The target is a DUF4174 domain-containing protein from Phaeodactylibacter luteus.

Target sequence: MQRKHCHTKATSMKYLLLSACSFLCGVAVWAQPLRAHLWESRPLILAANRADAPTLQGQLAILTQHQGEVTARDLVVYQIFPEYGLSPSGQELTPQQHAGLLKAYGPFSADQLTVVLIGKDGTVKLRQEGLVAHEALWGLIDGMPMRKIEMQREKKRHGAPGQYSGKSEQF

Starting minibinder sequence: LSAAEIDEARRAVQRGYYRKIDKMQVAFEARVERGEASEEDEAEHDREIDRELDLMEAEKAAIV

Backbone model:
């Protein structure tokens, strides 16, 4: 009756397949250097050679002028320079955070602004050299699956087109 | 629990539901792109999303 014992080995193979699947999913998600933002925020990385670069300052001015739309889309802005970086709160990144962002999203242009948008799912949605118009940025974000759900949730909570919750967004 | 701990626990619940709901939305949009979704299928999808959002809010409210 040797045939009945073969089923035990099939159970072991099933366990190994589950372990392999878990590793693939876990590594992709847990390896993100901006992991704390997963399913909470959309990181926008602005990489420039210098803090006073005109294109960087132009991009920051656009975001400041449209702060309501930035907040509504859960955008959080990182600034990355060759030697240091700034968090969304304006605090200097730790050396580990700065090195991690360079490794994950660099190298960056030596003479142009690089704009990288990361979705709530942790994947890169845009990588562009030079300024991104706010209309293009909103159009891209508003086409994302999770953004459509957020707008559906907001409509349901208020019963009509409503204001975005302040609790969902902080800089 | 402190207010900060309650808030973090509620955010964790929301992250979990958003991960699930995003997968549901992506799968449905793929069906639409293939021409495999009727108006009735869209309405059912919207109801399924609404049910998940309701469950999310109920679970968050239960954290005190």

All structures and binding effects described here were predicted by computation, and none was measured.

## Mutant 1

Arg19→Lys in the binder's first helix and Asp46→Ser in its second together increased predicted affinity. Position 19 lay against target Trp39 before and after, and position 46 continued to graze target Gln152, so the contacts did not explain the gain. The double mutant became the incumbent, the best design so far and the basis for the next comparison.

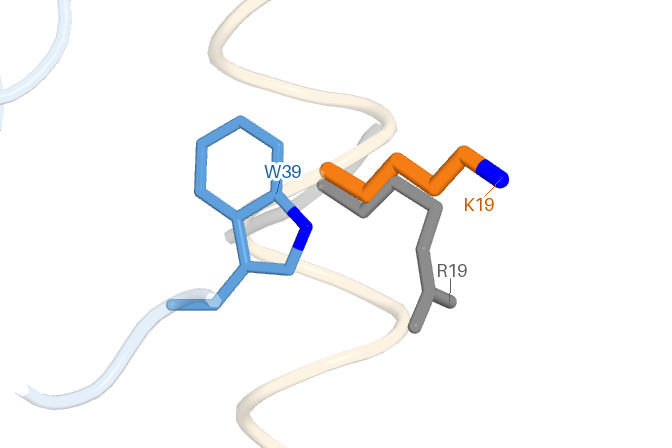
Arg19→Lys beside target Trp39, with the old side chain gray, the new one orange and the target blue. In every panel, a dashed line is a polar contact in that particular model; only those that persist from model to model count as bonds in the text.

## Mutant 2

Lys60→Met increased predicted affinity. Lysine had held a positive charge near target Arg153, whereas the neutral methionine only brushed it, which probably relieved a repulsion. Binder Gln14 and Met56 also gained contacts with Arg153, although binder Ile49 lost touch with target Ile149. Met60 was carried forward.

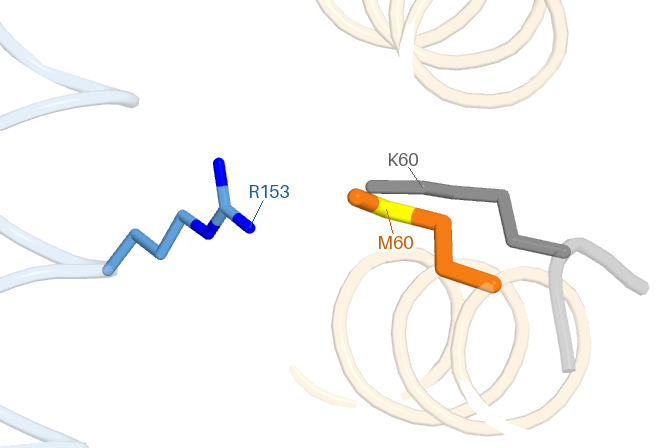
Lys60→Met beside target Arg153.

## Mutant 3

With Arg15→Asn and Asp22→Lys, predicted affinity was essentially unchanged. Position 15 exchanged a salt bridge to target Glu40 for a hydrogen bond to target Trp39. Lys22 turned a like-charge encounter with target Asp121 into a salt bridge, but approached the positive target Lys125. The binder shifted, and gains and losses may have cancelled. Neither mutation was kept.

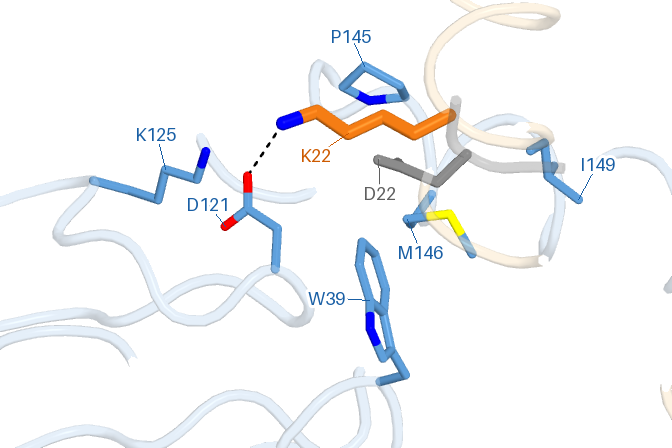
Asp22→Lys among target residues including Trp39, Asp121 and Lys125.

## Mutant 4

Gln14→Asp sharply decreased predicted affinity. The glutamine's hydrogen bond to target Arg153 gave way to salt bridges with target Arg153 and Lys167. Elsewhere, however, binder Tyr18 left target Trp39, and binder Asp22 lost its hydrogen bond to the backbone of target Met146. The new charge pairs apparently could not repay these losses along the helix, and Gln14 stayed.

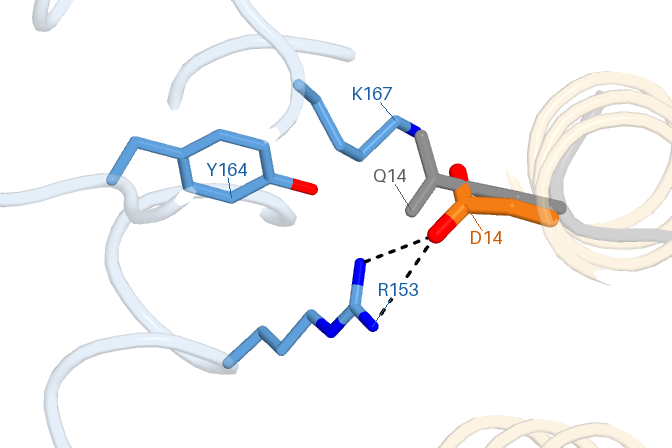
Gln14→Asp with target Arg153, Tyr164 and Lys167.

## Mutant 5

Combining Tyr18→His with Glu29→Arg caused a large decrease in predicted affinity, and both were discarded. Tyr18 had rested against target Trp39 and Met146 and hydrogen-bonded to target Arg153, while Glu29 had paired with target Lys148. The mutant could not be placed reliably on the target. A smaller ring and a reversed charge were both plausible causes, but their effects could not be separated.

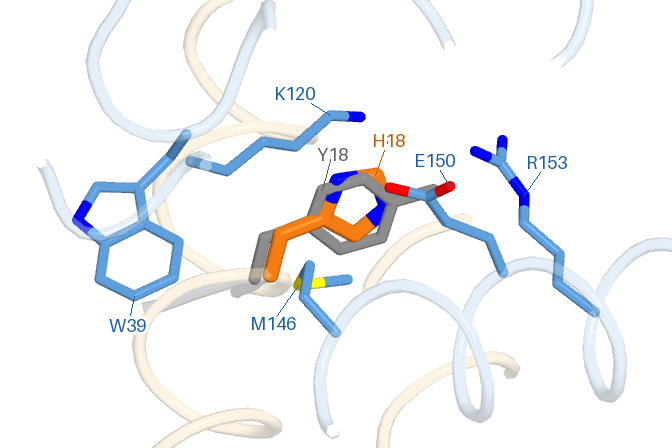
Tyr18→His superimposed on the incumbent's pose, near target Trp39, Met146 and Arg153.

## Mutant 6

Predicted affinity held steady after Asp22→His. Histidine removed the negative charge near target Asp121 and fitted against that residue and target Trp39, Pro145 and Met146. Binder Gln14 and Tyr18, however, lost their hydrogen bonds to target Arg153, perhaps offsetting the benefit. The incumbent was retained.

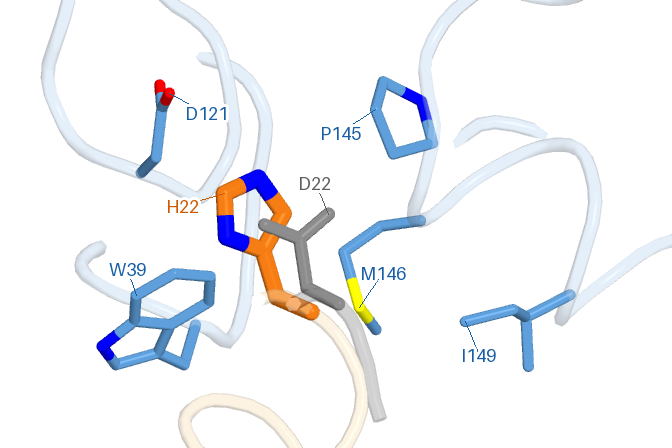
Asp22→His with target Trp39, Asp121, Pro145, Met146 and Ile149.

## Mutant 7

Glu29→Met greatly decreased predicted affinity and was rejected. Methionine still touched target Pro145 and Lys148 but had no charge to pair with the lysine. The binder shifted, and its Arg11 and Arg15 lost their salt bridges to target Glu40. The acid at position 29 therefore seemed to help hold the whole first helix in register.

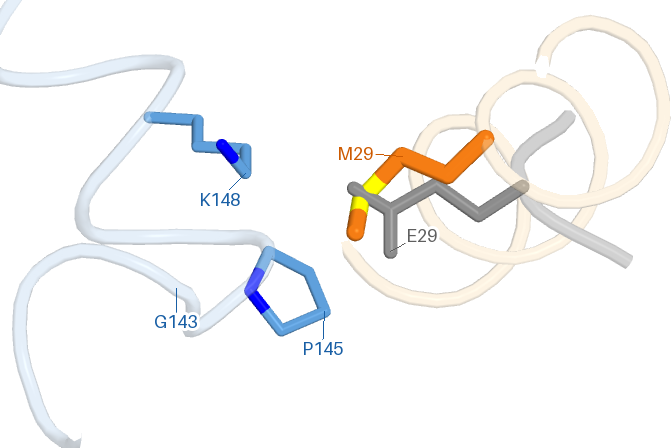
Glu29→Met beside target Gly143, Pro145 and Lys148.

## Mutant 8

An increase in predicted affinity followed Ile21→Leu. Both isomers lay against target Ile149, but with leucine present, binder Ile49 regained its contact with that residue, while binder Glu29 lost contact with target Pro145. Moving the side-chain branch away from the backbone may have let both helices close around Ile149, and leucine generally suits helices better. This mutant became the incumbent.

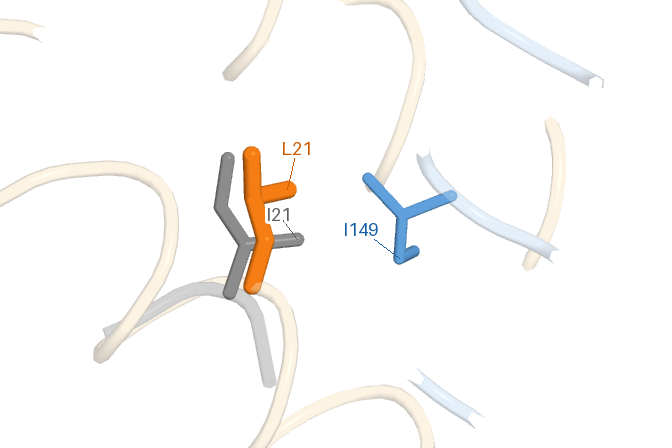
Ile21→Leu beside target Ile149.

## Mutant 9

Predicted affinity decreased with Gln14→Tyr. The tyrosine reached target Gln170 and Phe171 instead of hydrogen-bonding to target Arg153, and binder Tyr18 lost its hold on target Trp39 and Arg153. As with aspartate here, new contacts seemed to come at the expense of those a helical turn away. Gln14 was retained.

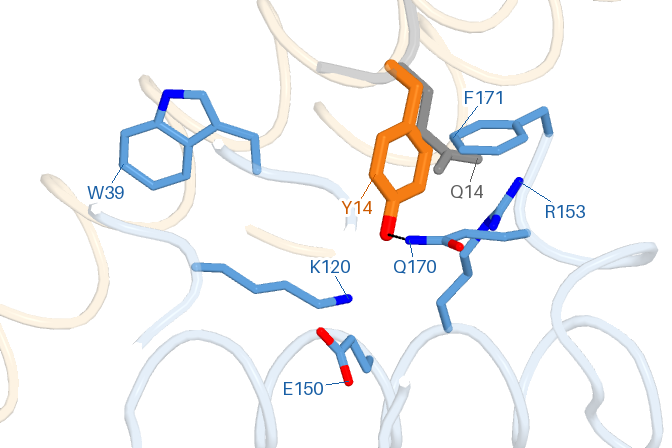
Gln14→Tyr among target residues including Arg153, Gln170 and Phe171.

## Mutant 10

Asp50→Tyr brought a steep decrease in predicted affinity and was dropped. Aspartate had hydrogen-bonded to target Gln152 and lain against target Lys156. Tyrosine instead met target Lys120, Met146, Ile149, Glu150 and Arg153, with the binder docked differently. The bulky ring probably did not suit the original polar site.

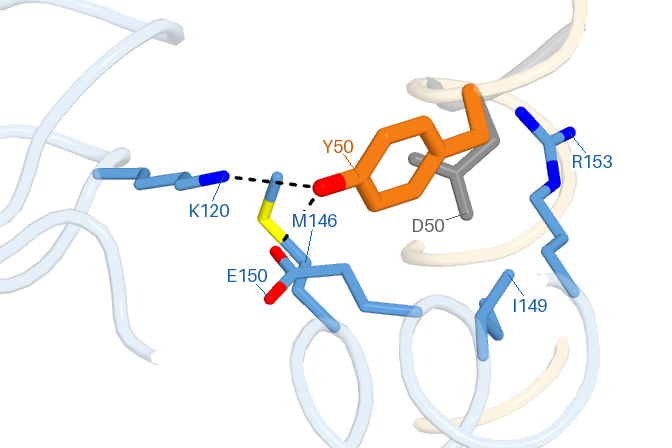
Asp50→Tyr near target Lys120, Met146 and Glu150, with the incumbent superimposed on the mutant's pose.

## Mutant 11

Arg11→Lys made no appreciable difference to predicted affinity. Arginine had formed a salt bridge with target Glu40, which the shorter lysine scarcely reached. That bridge appeared dispensable, perhaps because binder Arg15 also paired with Glu40. The incumbent stood.

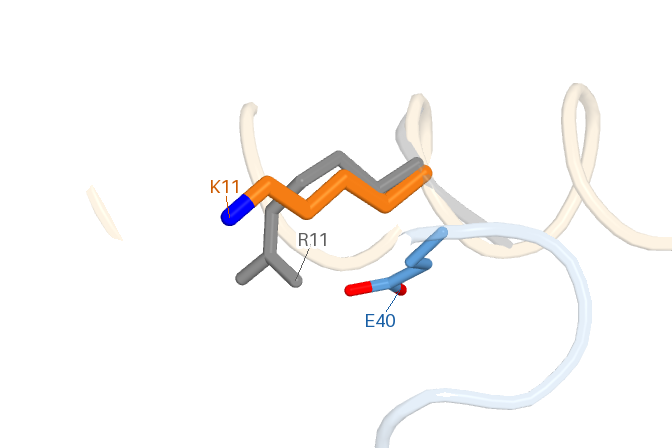
Arg11→Lys beside target Glu40.

## Mutant 12

After Ser46→Asn, predicted affinity stayed about the same. A backbone hydrogen bond with target Gln152 survived, while the serine's additional hydrogen bond to that residue was lost, suggesting that it contributed little. Ser46 remained.

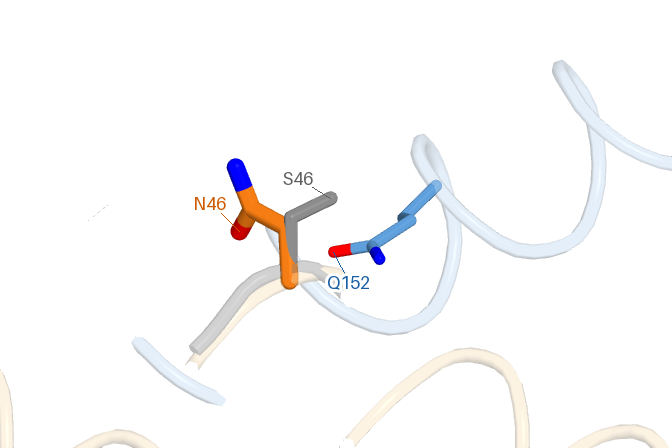
Ser46→Asn beside target Gln152.

## Mutant 13

Gln25→Met decreased predicted affinity. Like glutamine, methionine lay across target Pro145 and Ile149, a nonpolar surface that might have been expected to favor it. Yet binder Asp22 no longer nestled against target Met146, nor binder Ile49 against target Ile149. Methionine may have disturbed the surrounding fit, and it was not adopted.

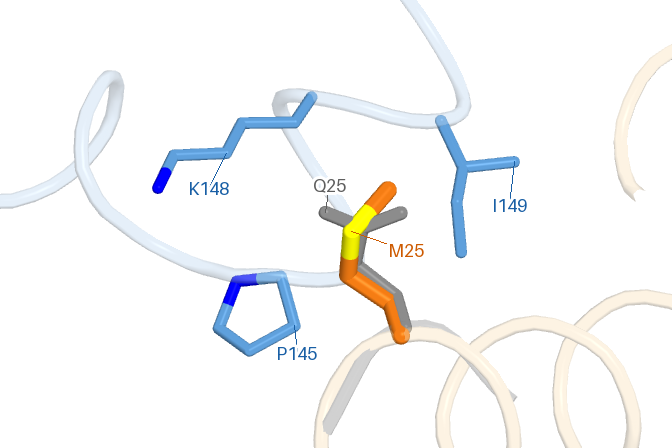
Gln25→Met with target Pro145, Lys148 and Ile149.

## Mutant 14

Predicted affinity decreased greatly with Tyr18→Asn. The small amide still touched target Trp39 but lacked the tyrosine's contact with target Met146 and its hydrogen bond to target Arg153, and the binder shifted. This single mutation suggested that the site needed a large ring with a polar tip to span those residues. Tyr18 was kept.

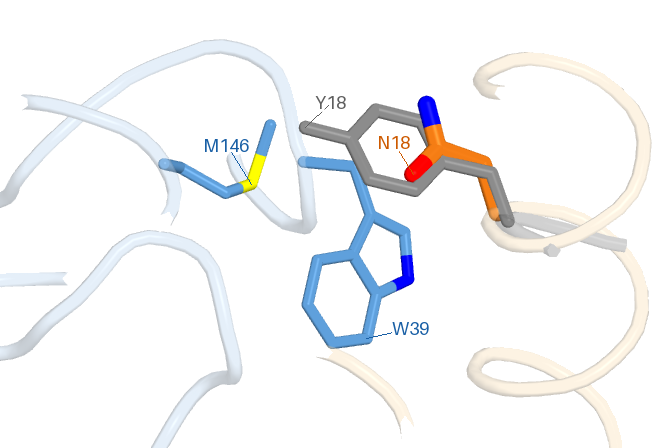
Tyr18→Asn near target Trp39 and Met146, with the incumbent superimposed on the mutant's pose.

## Mutant 15

Together, Lys19→Ile and Met56→Asp decreased predicted affinity. Isoleucine preserved the contact with target Trp39. Met56 had lain against target Arg153, but aspartate found no stable partner despite its complementary charge. Lost packing was a possible cause, although neither mutation was tested alone. Both were set aside.

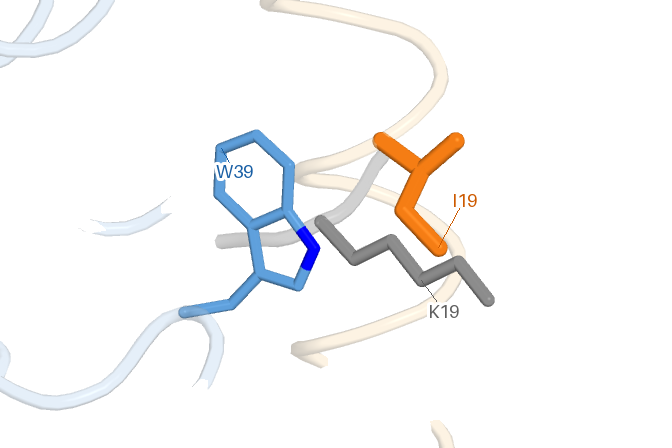
Lys19→Ile beside target Trp39.

## Mutant 16

Val26→Arg left predicted affinity much as it was. Arginine touched target Pro145 as valine had, presumably through the nonpolar stem of its side chain. The position tolerated a considerable change in size and charge, but the incumbent kept its valine.

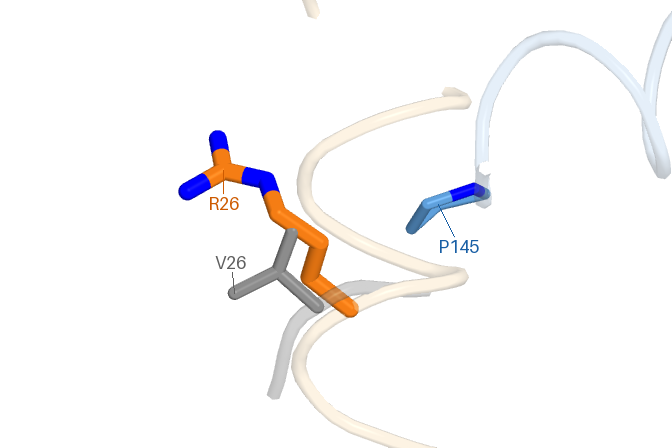
Val26→Arg beside target Pro145.

## Mutant 17

The pair Arg11→Val and Tyr18→Lys decreased predicted affinity severely and was rejected. No dependable binding geometry emerged, so new contacts could not be assigned. Valine could not replace the salt bridge to target Glu40, and lysine would put a positive charge where tyrosine had bonded to target Arg153. Earlier single mutants made position 18 the likelier cause, without excluding position 11.

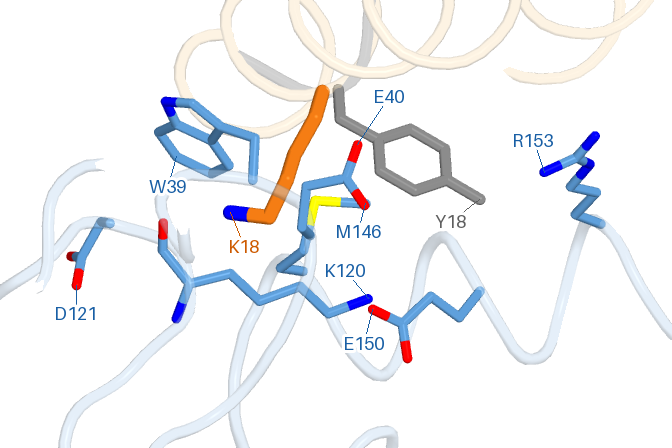
Tyr18→Lys superimposed on the incumbent's pose, near target Trp39, Met146 and Arg153.

## Mutant 18

The reversion Ser46→Asp had little effect on predicted affinity, and serine stayed. Like asparagine, aspartate kept only the backbone hydrogen bond with target Gln152. This indifference suggested that Arg19→Lys had supplied the gain in the first mutant, although the surrounding sequence had since changed.

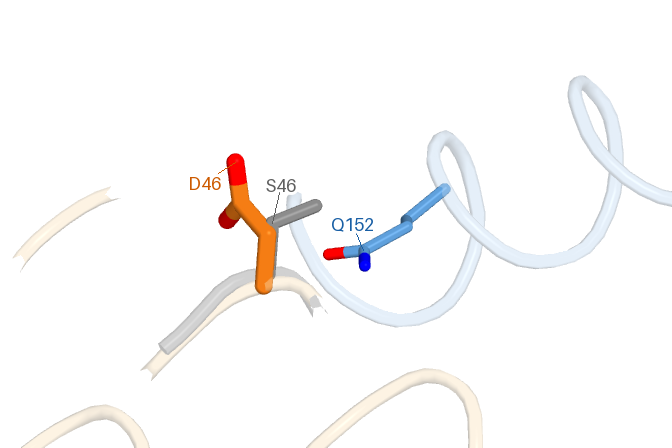
Ser46→Asp beside target Gln152.

## Mutant 19

Glu57→Met produced a large decrease in predicted affinity and was discarded. Glutamate had formed a salt bridge with target Arg153, whereas methionine made no persistent contact with the target. Binder Asp50 also lost contact with target Lys156. The charge pair probably anchored this end of the second helix.

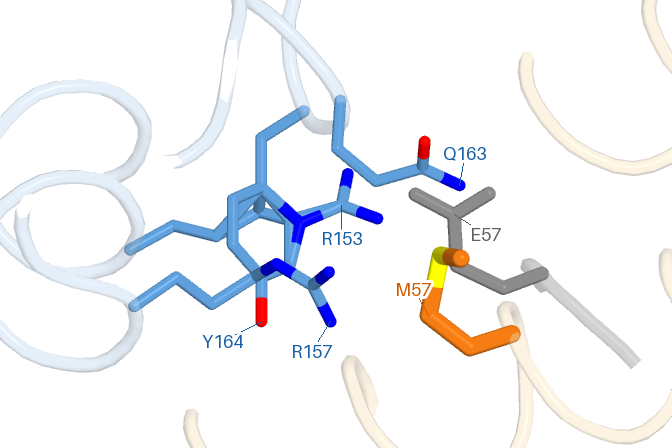
Glu57→Met with target Arg153, Arg157, Gln163 and Tyr164.

## The resulting design

The best design was mutant 8, which carried Arg19→Lys, Ile21→Leu, Asp46→Ser and Lys60→Met. Its predicted affinity was far higher than that of the starting design, and its interface was modelled with confidence.

Final sequence: LSAAEIDEARRAVQRGYYKKLDKMQVAFEARVERGEASEEDEAEHSREIDRELDLMEAEMAAIV

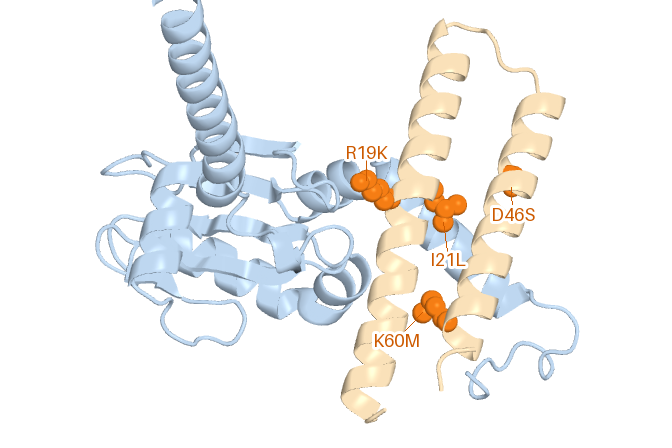
The final complex, with the target pale blue, the binder pale orange and side chains that differ from the start as orange spheres.

## What the target wants

On the binder's first helix, the predictions favored tyrosine at position 18, spanning target Trp39, Met146 and Arg153, and glutamate at 29, paired with target Lys148. Leucine at 21 suited target Ile149, glutamine was preferred to the replacements tried at 14 and 25, and lysine at 19 probably helped beside target Trp39. On the second helix, they favored complementing the target's basic surface: glutamate at 57 and a neutral residue at 60 near target Arg153, and aspartate at 50 near target Gln152 and Lys156. Support for methionine at 56 was less direct.

Binder positions 11, 22, 26 and 46 tolerated the single mutations tried. The predictions argued against shrinking Tyr18, replacing the acids at 29 and 57 with nonpolar side chains, placing a bulky ring at 50 or leaving a positive charge at 60. They also disfavored new contacts at position 14 that came at the cost of the fit between binder Tyr18 and target Trp39.